The site on this bacterial carrier domain-containing protein poses a mixed chemical problem. Its helices expose greasy side chains beside acidic ones, so a binder must cover hydrocarbon without stranding charged groups away from water. The binder here was a 120-residue nanobody, numbered sequentially rather than by an antibody scheme. All structures and binding effects described here were computed, and none is an experimental finding.

Target sequence: MTLDRNNLLNYFQKHMGLDTHEIDDETRLFSSGLLDSFSMVDLIFFIEENAKFRVKPTEVNLDNLDSIQRILNFTQARGE

Starting nanobody: DVQLVESGGGLVQPGGSLRLSCAASGDIIIFDDMGWYRQAPGKQRELVATIYSDGSTKYADSVKGRFTISRDNAKNTVYLQMNSLRPEDTAVYYCNALNIDDGGSFYHYWGQGTLVTVSS

This is the structural model for those sequences.
């Protein structure tokens, strides 16, 4: 099972207080400073809970997680 | 290989104080950000306090005004001063530390936890 865009936007708005009206799928989330490093840890917990797989330590990086599009691509690849 | 080792947990009466410490052992790594999580029986793990490389801090609403996080970069150690403890603070407390390399990879490290019990 993979996350979808709406689940992810909802999570960012409600749990991290991110103004989702100001971001698109390619907006950098962590490298831009919009979300802090501990938001990355919490995002991993959310992914594991909702997508039902364990994120490997080597997968925790900006290439996989620094935008909505990257997160969706990452979770879809693990869902296959 | 890096290990985080928590200490300072124990049994304390309501209203009491404890000071938790978390130190790295093994490889010499300078952590960017450090923090404390806790998990009470039957509950989800929650972020308690964070301290960033610039010295700024954040706290969960449930502990604001009672807990203080601090760090000693020379010792690669993070502390949690817990005052005015309540029974609902009873949990296993976990130290967490983050390292971000110049390639954009996030490394996060966890301790094994230290039990804090607040009970008469």
């Amino acid at each position: 099972m993979t996350l979808d865009r709406n689940n992810l936007l909802n999570y960012f708005q409600k749990h991290m207080g991110l103004d989702t009206h100001e971001i698109d799928d390619e907006t950098r989330l962590f490298s831009s400073g919009l979300l802090d490093s501990f938001s990355m840890v919490d995002l991993i917990f959310f992914i594991e809970e909702n997508a039902k797989f364990r994120v490997k330590p080597t997968e925790v990086n900006l290439d996989n997680l620094d935008s909505i599009q990257r997160i969706l691509n990452f979770t879809q690849a693990r869902g296959e | 290989d890096v290990q985080l080792v928590e200490s300072g947990g124990g049994l304390v009466q309501p209203g009491g104080s404890l000071r938790l410490s978390c130190a790295a052992s093994g490889d010499i790594i300078i952590f960017d950000d450090m923090g404390w999580y806790r998990q009470a029986p039957g509950k989800q793990r929650e972020l308690v306090a964070t301290i960033y490389s610039d010295g700024s801090t954040k706290y969960a609403d449930s502990v604001k005004g009672r807990f203080t996080i601090s760090r000693d970069n020379a010792k690669n150690t993070v502390y949690l001063q817990m005052n005015s403890l309540r029974p609902e603070d009873t949990a296993v407390y976990y130290c967490n530390a983050l390292n971000i390399d110049d390639g954009g990879s996030f490394y996060h490290y966890w301790g094994q936890g230290t039990l804090v019990t607040v009970s008469s």

In the starting model, the target's Phe38, Val41 and Phe45 lay against the nanobody, Asp36 and Asp42 had polar partners, and CDR3 formed backbone hydrogen bonds to the target's Val60 and Leu62. Each mutant was compared with its parent, the best design up to that point. Every change was in the nanobody.

## Mutant 1: position 34

p.Met34Trp — predicted call: better. This CDR1 residue only grazed the target's Phe38, both as methionine and as the bulkier tryptophan, so the contacts did not explain the gain. The mutant became the parent.

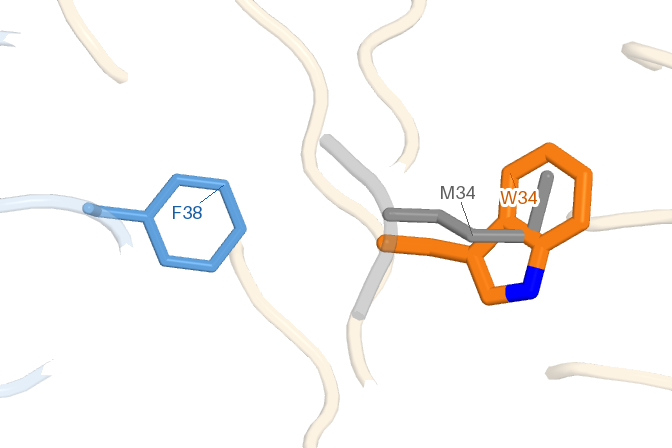
The p.Met34Trp change near Phe38, with the old side chain gray, the new one orange and the target blue. In every panel, a dashed line is a polar contact in that particular model; some don't hold up in repeat predictions, and the text doesn't count them.

## Mutant 2: positions 34 and 108

What p.Trp34Met with p.His108Phe did to predicted binding was reduce it. The first change undid the previous gain, and the second replaced a CDR3 histidine lightly touching the target's Val41 and Ile44. No reliable pose emerged, and the phenylalanine could not be judged separately. The parent stayed.

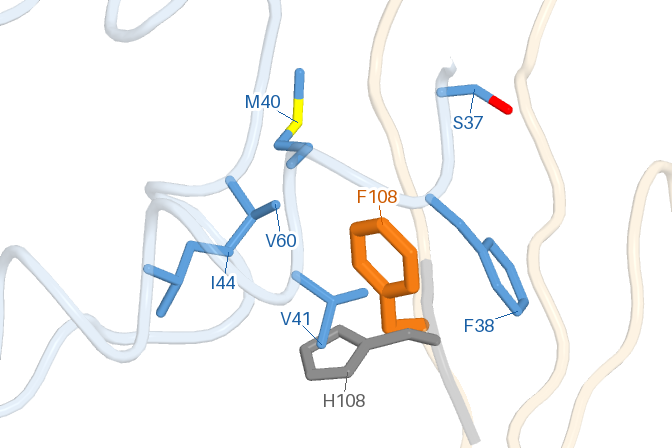
The p.His108Phe change near the target's Val41, Ile44 and Val60.

## Mutant 3: positions 35 and 98

With p.Gly35Asn and p.Leu98Arg, the interface was predicted to bind far worse. Gly35 in CDR1 had skimmed the target's Phe38, while Leu98 in CDR3 had packed against Ser37, Phe38 and Val41. Crowding at 35 or a buried charge at 98 might have been responsible, but the pose was too uncertain to tell. Neither change was kept.

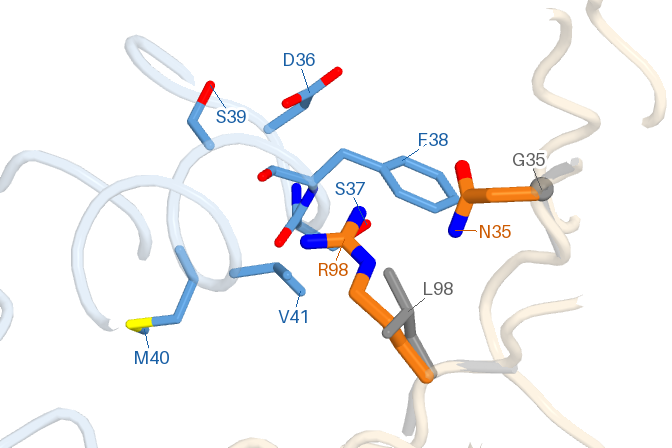
The p.Leu98Arg and p.Gly35Asn changes, laid onto the parent's pose, near the target's Ser37, Phe38 and Val41.

## Mutant 4: positions 52 and 106

p.Tyr52Phe with p.Phe106Val — predicted call: worse. In CDR2, the first change removed the hydroxyl of a tyrosine hydrogen-bonded to the target's Asp36. In CDR3, the second removed a ring covering Ser37, Met40, Val41 and Val60. Either loss could have mattered, and the mutant, lacking a dependable pose, was dropped.

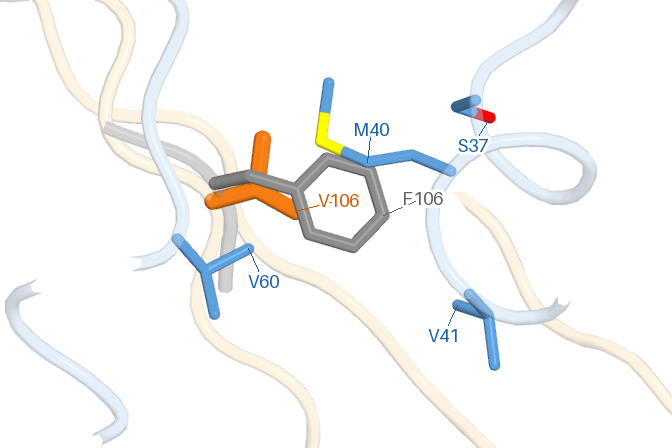
The p.Phe106Val change near the target's Ser37, Met40, Val41 and Val60.

## Mutant 5: positions 35 and 105

Together, p.Gly35Asn and p.Ser105Ala sharply reduced predicted binding. Ser105 in CDR3 had only brushed the target's Val60 and Asn61. The mutant could not be placed confidently and was discarded. Its sharing Asn35 with mutant 3 cast suspicion on that residue without isolating it.

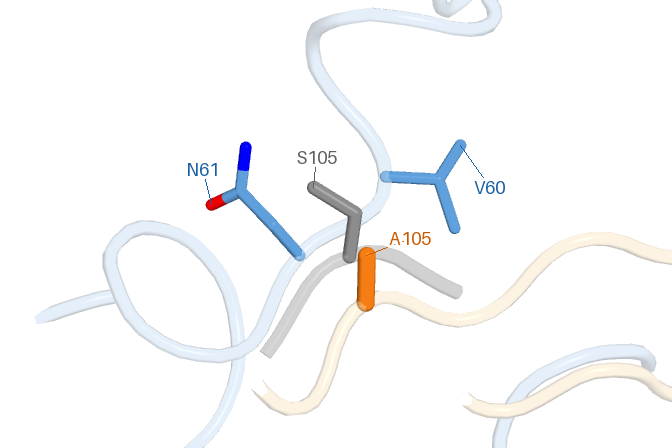
The p.Ser105Ala change, laid onto the parent's pose, near the target's Val60 and Asn61.

## Mutant 6: positions 50 and 104

With p.Thr50Pro and p.Gly104Ile, the modelled interface bound about as well as before. Proline in CDR2 still packed on the target's Phe38, and isoleucine in CDR3 kept the bond to Leu62, which ran between backbones and needed no side chain. Nearby packing shifted, with both gains and losses. The parent stayed.

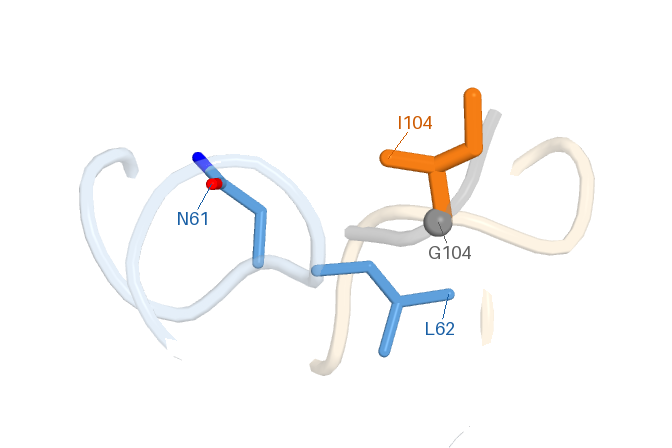
The p.Gly104Ile change near the target's Asn61 and Leu62.

## Mutant 7: positions 35 and 96

p.Gly35Tyr with p.Asn96Met — predicted call: far worse. Both original residues lay at the edge of the target's Phe38, with Asn96 in CDR3 also near Val41. No trustworthy pose was found, and the pair was dropped. Every replacement of Gly35 had accompanied a large loss, suggesting little room there, although each came with another change.

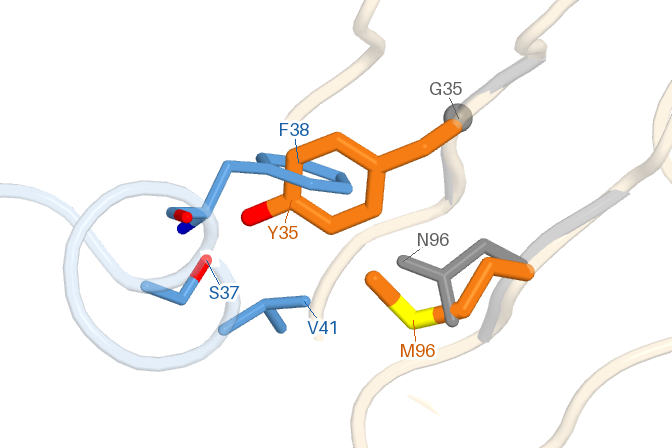
The p.Asn96Met and p.Gly35Tyr changes, laid onto the parent's pose, near the target's Ser37, Phe38 and Val41.

## Mutant 8: positions 104 and 106

What p.Gly104Asp with p.Phe106Tyr did to predicted binding was improve it. Asp104 added a hydrogen bond to the backbone of the target's Leu62, but brought its negative charge close to Asp63. Tyr106 kept the backbone bond to Val60 and the packing on Ser37 and Met40, trading packing on Val41 and Val60 for Leu62. The credit could not be divided, and both changes went forward.

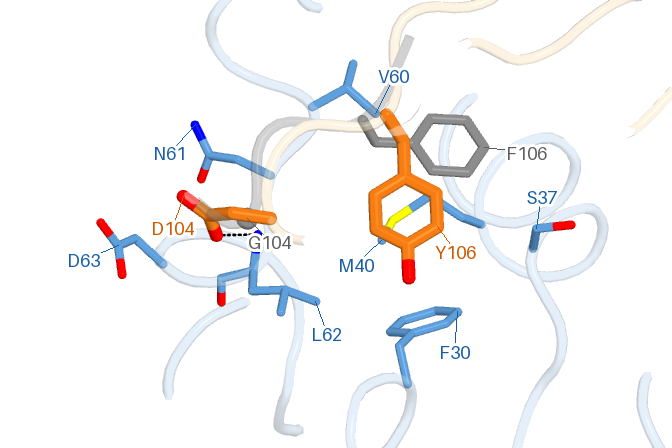
The p.Phe106Tyr and p.Gly104Asp changes near the target's Ser37, Met40, Val60, Leu62 and Asp63.

## Mutant 9: position 98

For p.Leu98Ile, the interface was predicted to bind better. Both isomers packed on the target's Ser37, Phe38 and Val41, while the nanobody's Asn96 eased away from Phe38. Branching nearer the backbone may have suited this patch, though the contacts showed no clear cause. Ile98 was kept.

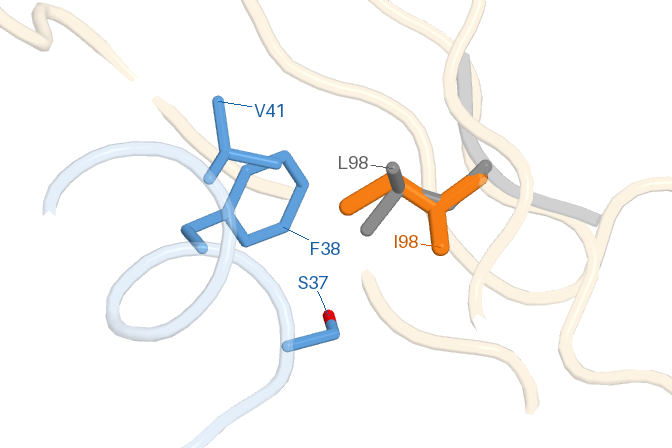
The p.Leu98Ile change near the target's Ser37, Phe38 and Val41.

## Mutant 10: position 108

p.His108Ile — predicted call: better. In this parent, histidine packed on the target's Val41 and Val60, whereas isoleucine packed on Val41 alone. Valine offers a polar ring no hydrogen-bonding partner, so an aliphatic neighbor plausibly suited it better despite the lost contact. This became the parent.

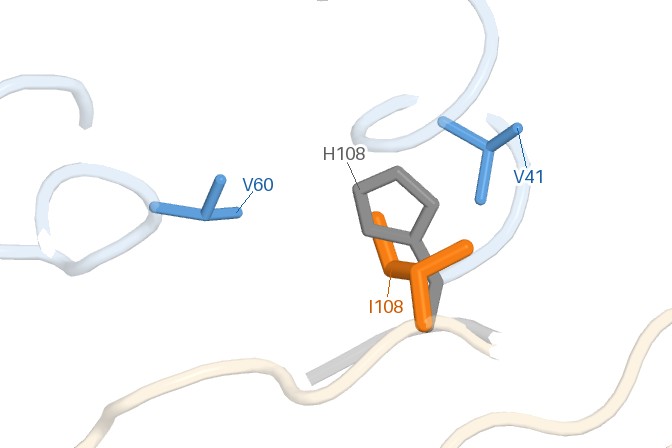
The p.His108Ile change near the target's Val41 and Val60.

## Mutant 11: position 106

The effect of p.Tyr106Ile on predicted binding was a large reduction. Isoleucine kept the backbone bond to the target's Val60 and packed on Met40, Val60, Asn61 and Leu62, but no longer reached Ser37. Hydrophobicity alone apparently could not replace a flat ring spanning helix and loop. Tyrosine stayed.

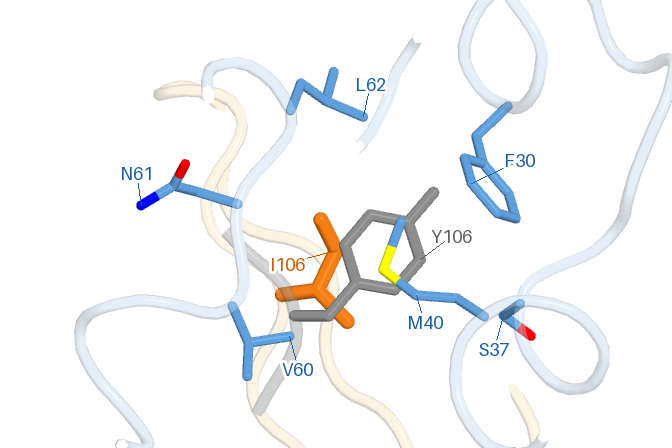
The p.Tyr106Ile change near the target's Ser37, Met40, Val60, Asn61 and Leu62.

## Mutant 12: positions 33 and 106

With p.Asp33His and p.Tyr106Ile, the interface was predicted to bind far worse. Asp33 in CDR1 had hydrogen-bonded to the target's Ser37 and packed on Phe38. The mutant had no credible pose and was dropped. Since Ile106 alone had been very costly, little could be learned about histidine.

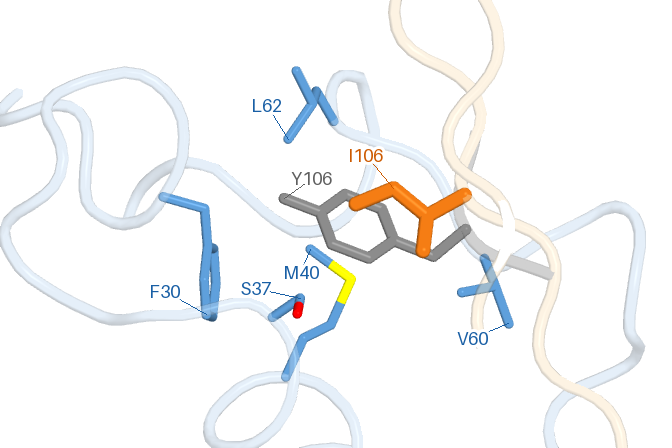
The p.Tyr106Ile change near the target's Ser37, Met40, Val60 and Leu62.

## Mutant 13: position 106

p.Tyr106Trp — predicted call: worse. Tryptophan preserved the tyrosine's contacts and also reached the target's Phe30, so no lost contact explained the result. It cost less than isoleucine had, suggesting that a ring suited this spot but that the larger one fitted less comfortably. The parent stayed.

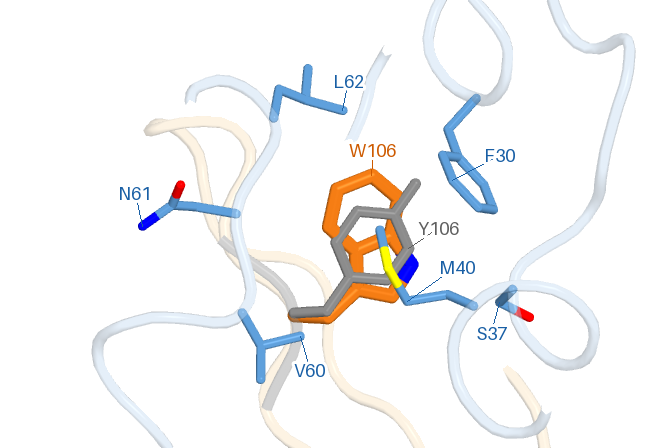
The p.Tyr106Trp change near the target's Phe30, Ser37, Met40 and Leu62.

## Mutant 14: position 104

What p.Asp104Glu did to predicted binding was essentially nothing. The backbone bond to the target's Leu62 persisted, and the longer side chain placed its negative charge near Asp63. Exchanging one acid for another apparently altered little, and aspartate stayed.

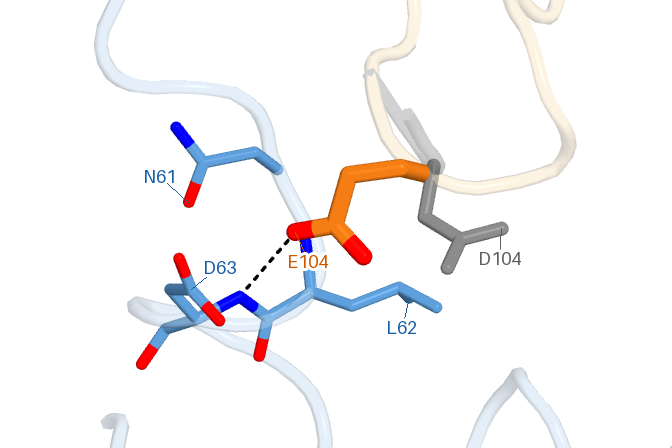
The p.Asp104Glu change near the target's Asn61, Leu62 and Asp63.

## Mutant 15: position 34

For p.Trp34Ser, the modelled interface bound much like the parent's. Serine grazed the target's Phe38 as tryptophan had, and the nanobody's Tyr106 gained packing on Val60. Bulk at 34 thus seemed unnecessary in this parent, leaving the gain in mutant 1 unexplained. Tryptophan stayed.

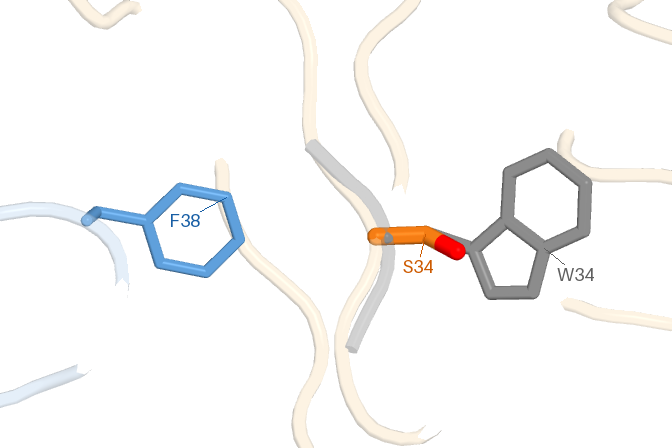
The p.Trp34Ser change near the target's Phe38.

## Mutant 16: position 105

p.Ser105Asn — predicted call: no real difference. Both small polar residues made only glancing contact with the target's Val60 and Asn61, as expected of a peripheral position. The nanobody's Tyr106 again picked up Val60, without evident benefit. The change was not adopted.

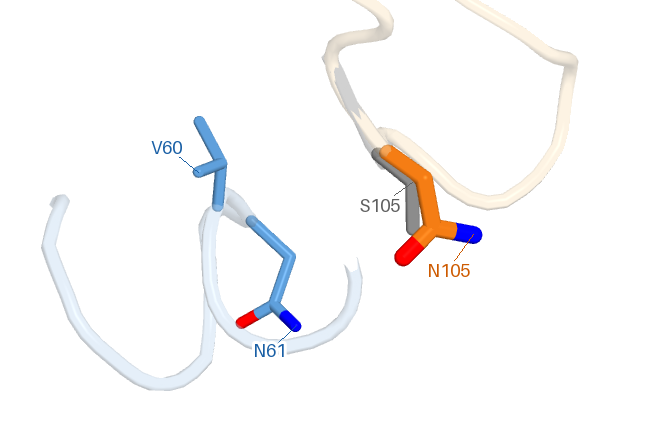
The p.Ser105Asn change near the target's Val60 and Asn61.

## Mutant 17: positions 104 and 105

Combining p.Asp104Gly with p.Ser105Asn improved predicted binding. Glycine retained the backbone bond to the target's Leu62, Asn105 remained peripheral, and Tyr106 packed on Val60. Because Asn105 alone had been neutral, the return to glycine probably made the difference, perhaps by removing a negative charge near the target's Asp63 or by easing the loop's turn. Both changes were kept.

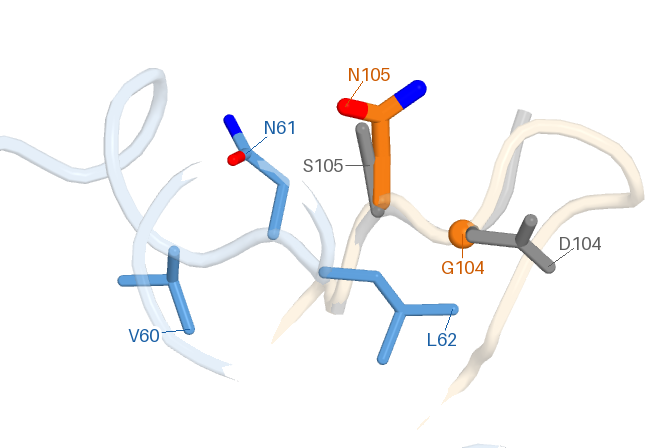
The p.Asp104Gly and p.Ser105Asn changes near the target's Val60, Asn61 and Leu62.

## Mutant 18: positions 50 and 106

With p.Thr50Lys and p.Tyr106Val, the interface was predicted to bind far worse. Lys50 still packed on the target's Phe38 and added a salt bridge to Asp36, but Val106 lost Ser37 and Leu62. The result with isoleucine made the missing ring the likelier cause, although lysine was never tested alone. The parent stayed.

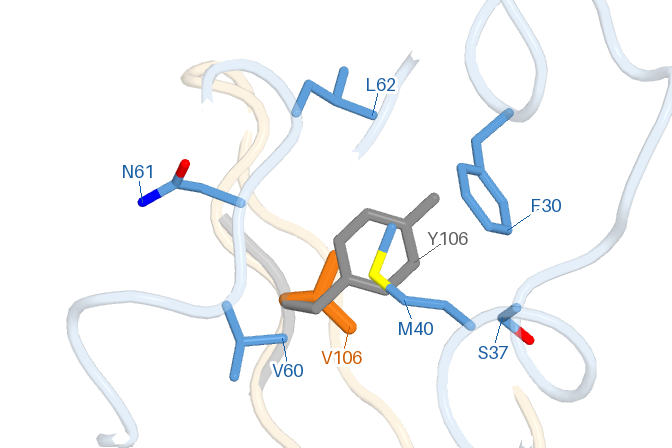
The p.Tyr106Val change near the target's Ser37, Met40, Val60 and Leu62.

## Mutant 19: position 96

p.Asn96Gly — predicted call: about the same. Asparagine had lightly touched the target's Phe38 and Val41, and glycine grazed only Phe38. Elsewhere, the nanobody's Tyr37 gained packing on Asp42 while its Tyr52 lost packing on Phe38. The side chain at 96 seemed to contribute little, and the parent stayed.

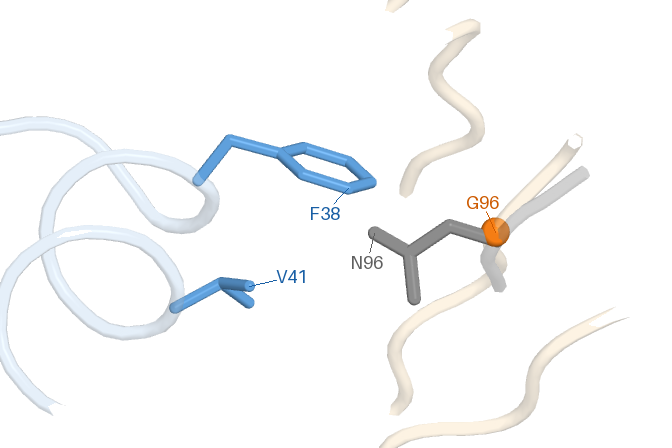
The p.Asn96Gly change near the target's Phe38 and Val41.

## What the target wanted

Mutant 17 was the best design overall, carrying p.Met34Trp, p.Leu98Ile, p.Ser105Asn, p.Phe106Tyr and p.His108Ile. It was predicted to bind far better than the starting nanobody, with a confidently modelled interface.

Final nanobody: DVQLVESGGGLVQPGGSLRLSCAASGDIIIFDDWGWYRQAPGKQRELVATIYSDGSTKYADSVKGRFTISRDNAKNTVYLQMNSLRPEDTAVYYCNAINIDDGGNYYIYWGQGTLVTVSS

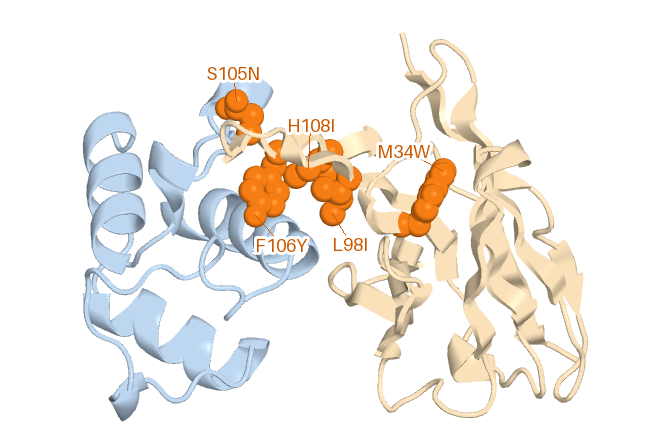
The final complex, with the target pale blue, the nanobody pale orange and side chains differing from the start as orange spheres.

The predictions favored a closely fitted hydrophobic center. On the nanobody, that meant isoleucine at 98 against the target's Ser37, Phe38 and Val41, isoleucine at 108 against Val41, and tyrosine at 106 spanning Ser37, Met40, Val60 and Leu62. The backbones of 104 and 106 held the target's loop, with glycine preferred over aspartate at 104.

Other contacts persisted in the models without being tested singly. The nanobody's Leu47 and Thr50 covered Phe38, and its Arg45 and Trp110 covered Phe45. Polar links joined its Asp33 to the target's Ser37, Tyr52 and Lys58 to Asp36, and Tyr37 to Asp42, while the final model also paired Gln44 with Glu49.

The predictions argued against small branched residues or tryptophan at 106 and, less firmly, against replacing Gly35, putting a charge at 98 or placing an acid at 104. They favored matching each side chain's shape and polarity to its patch over simply adding contacts.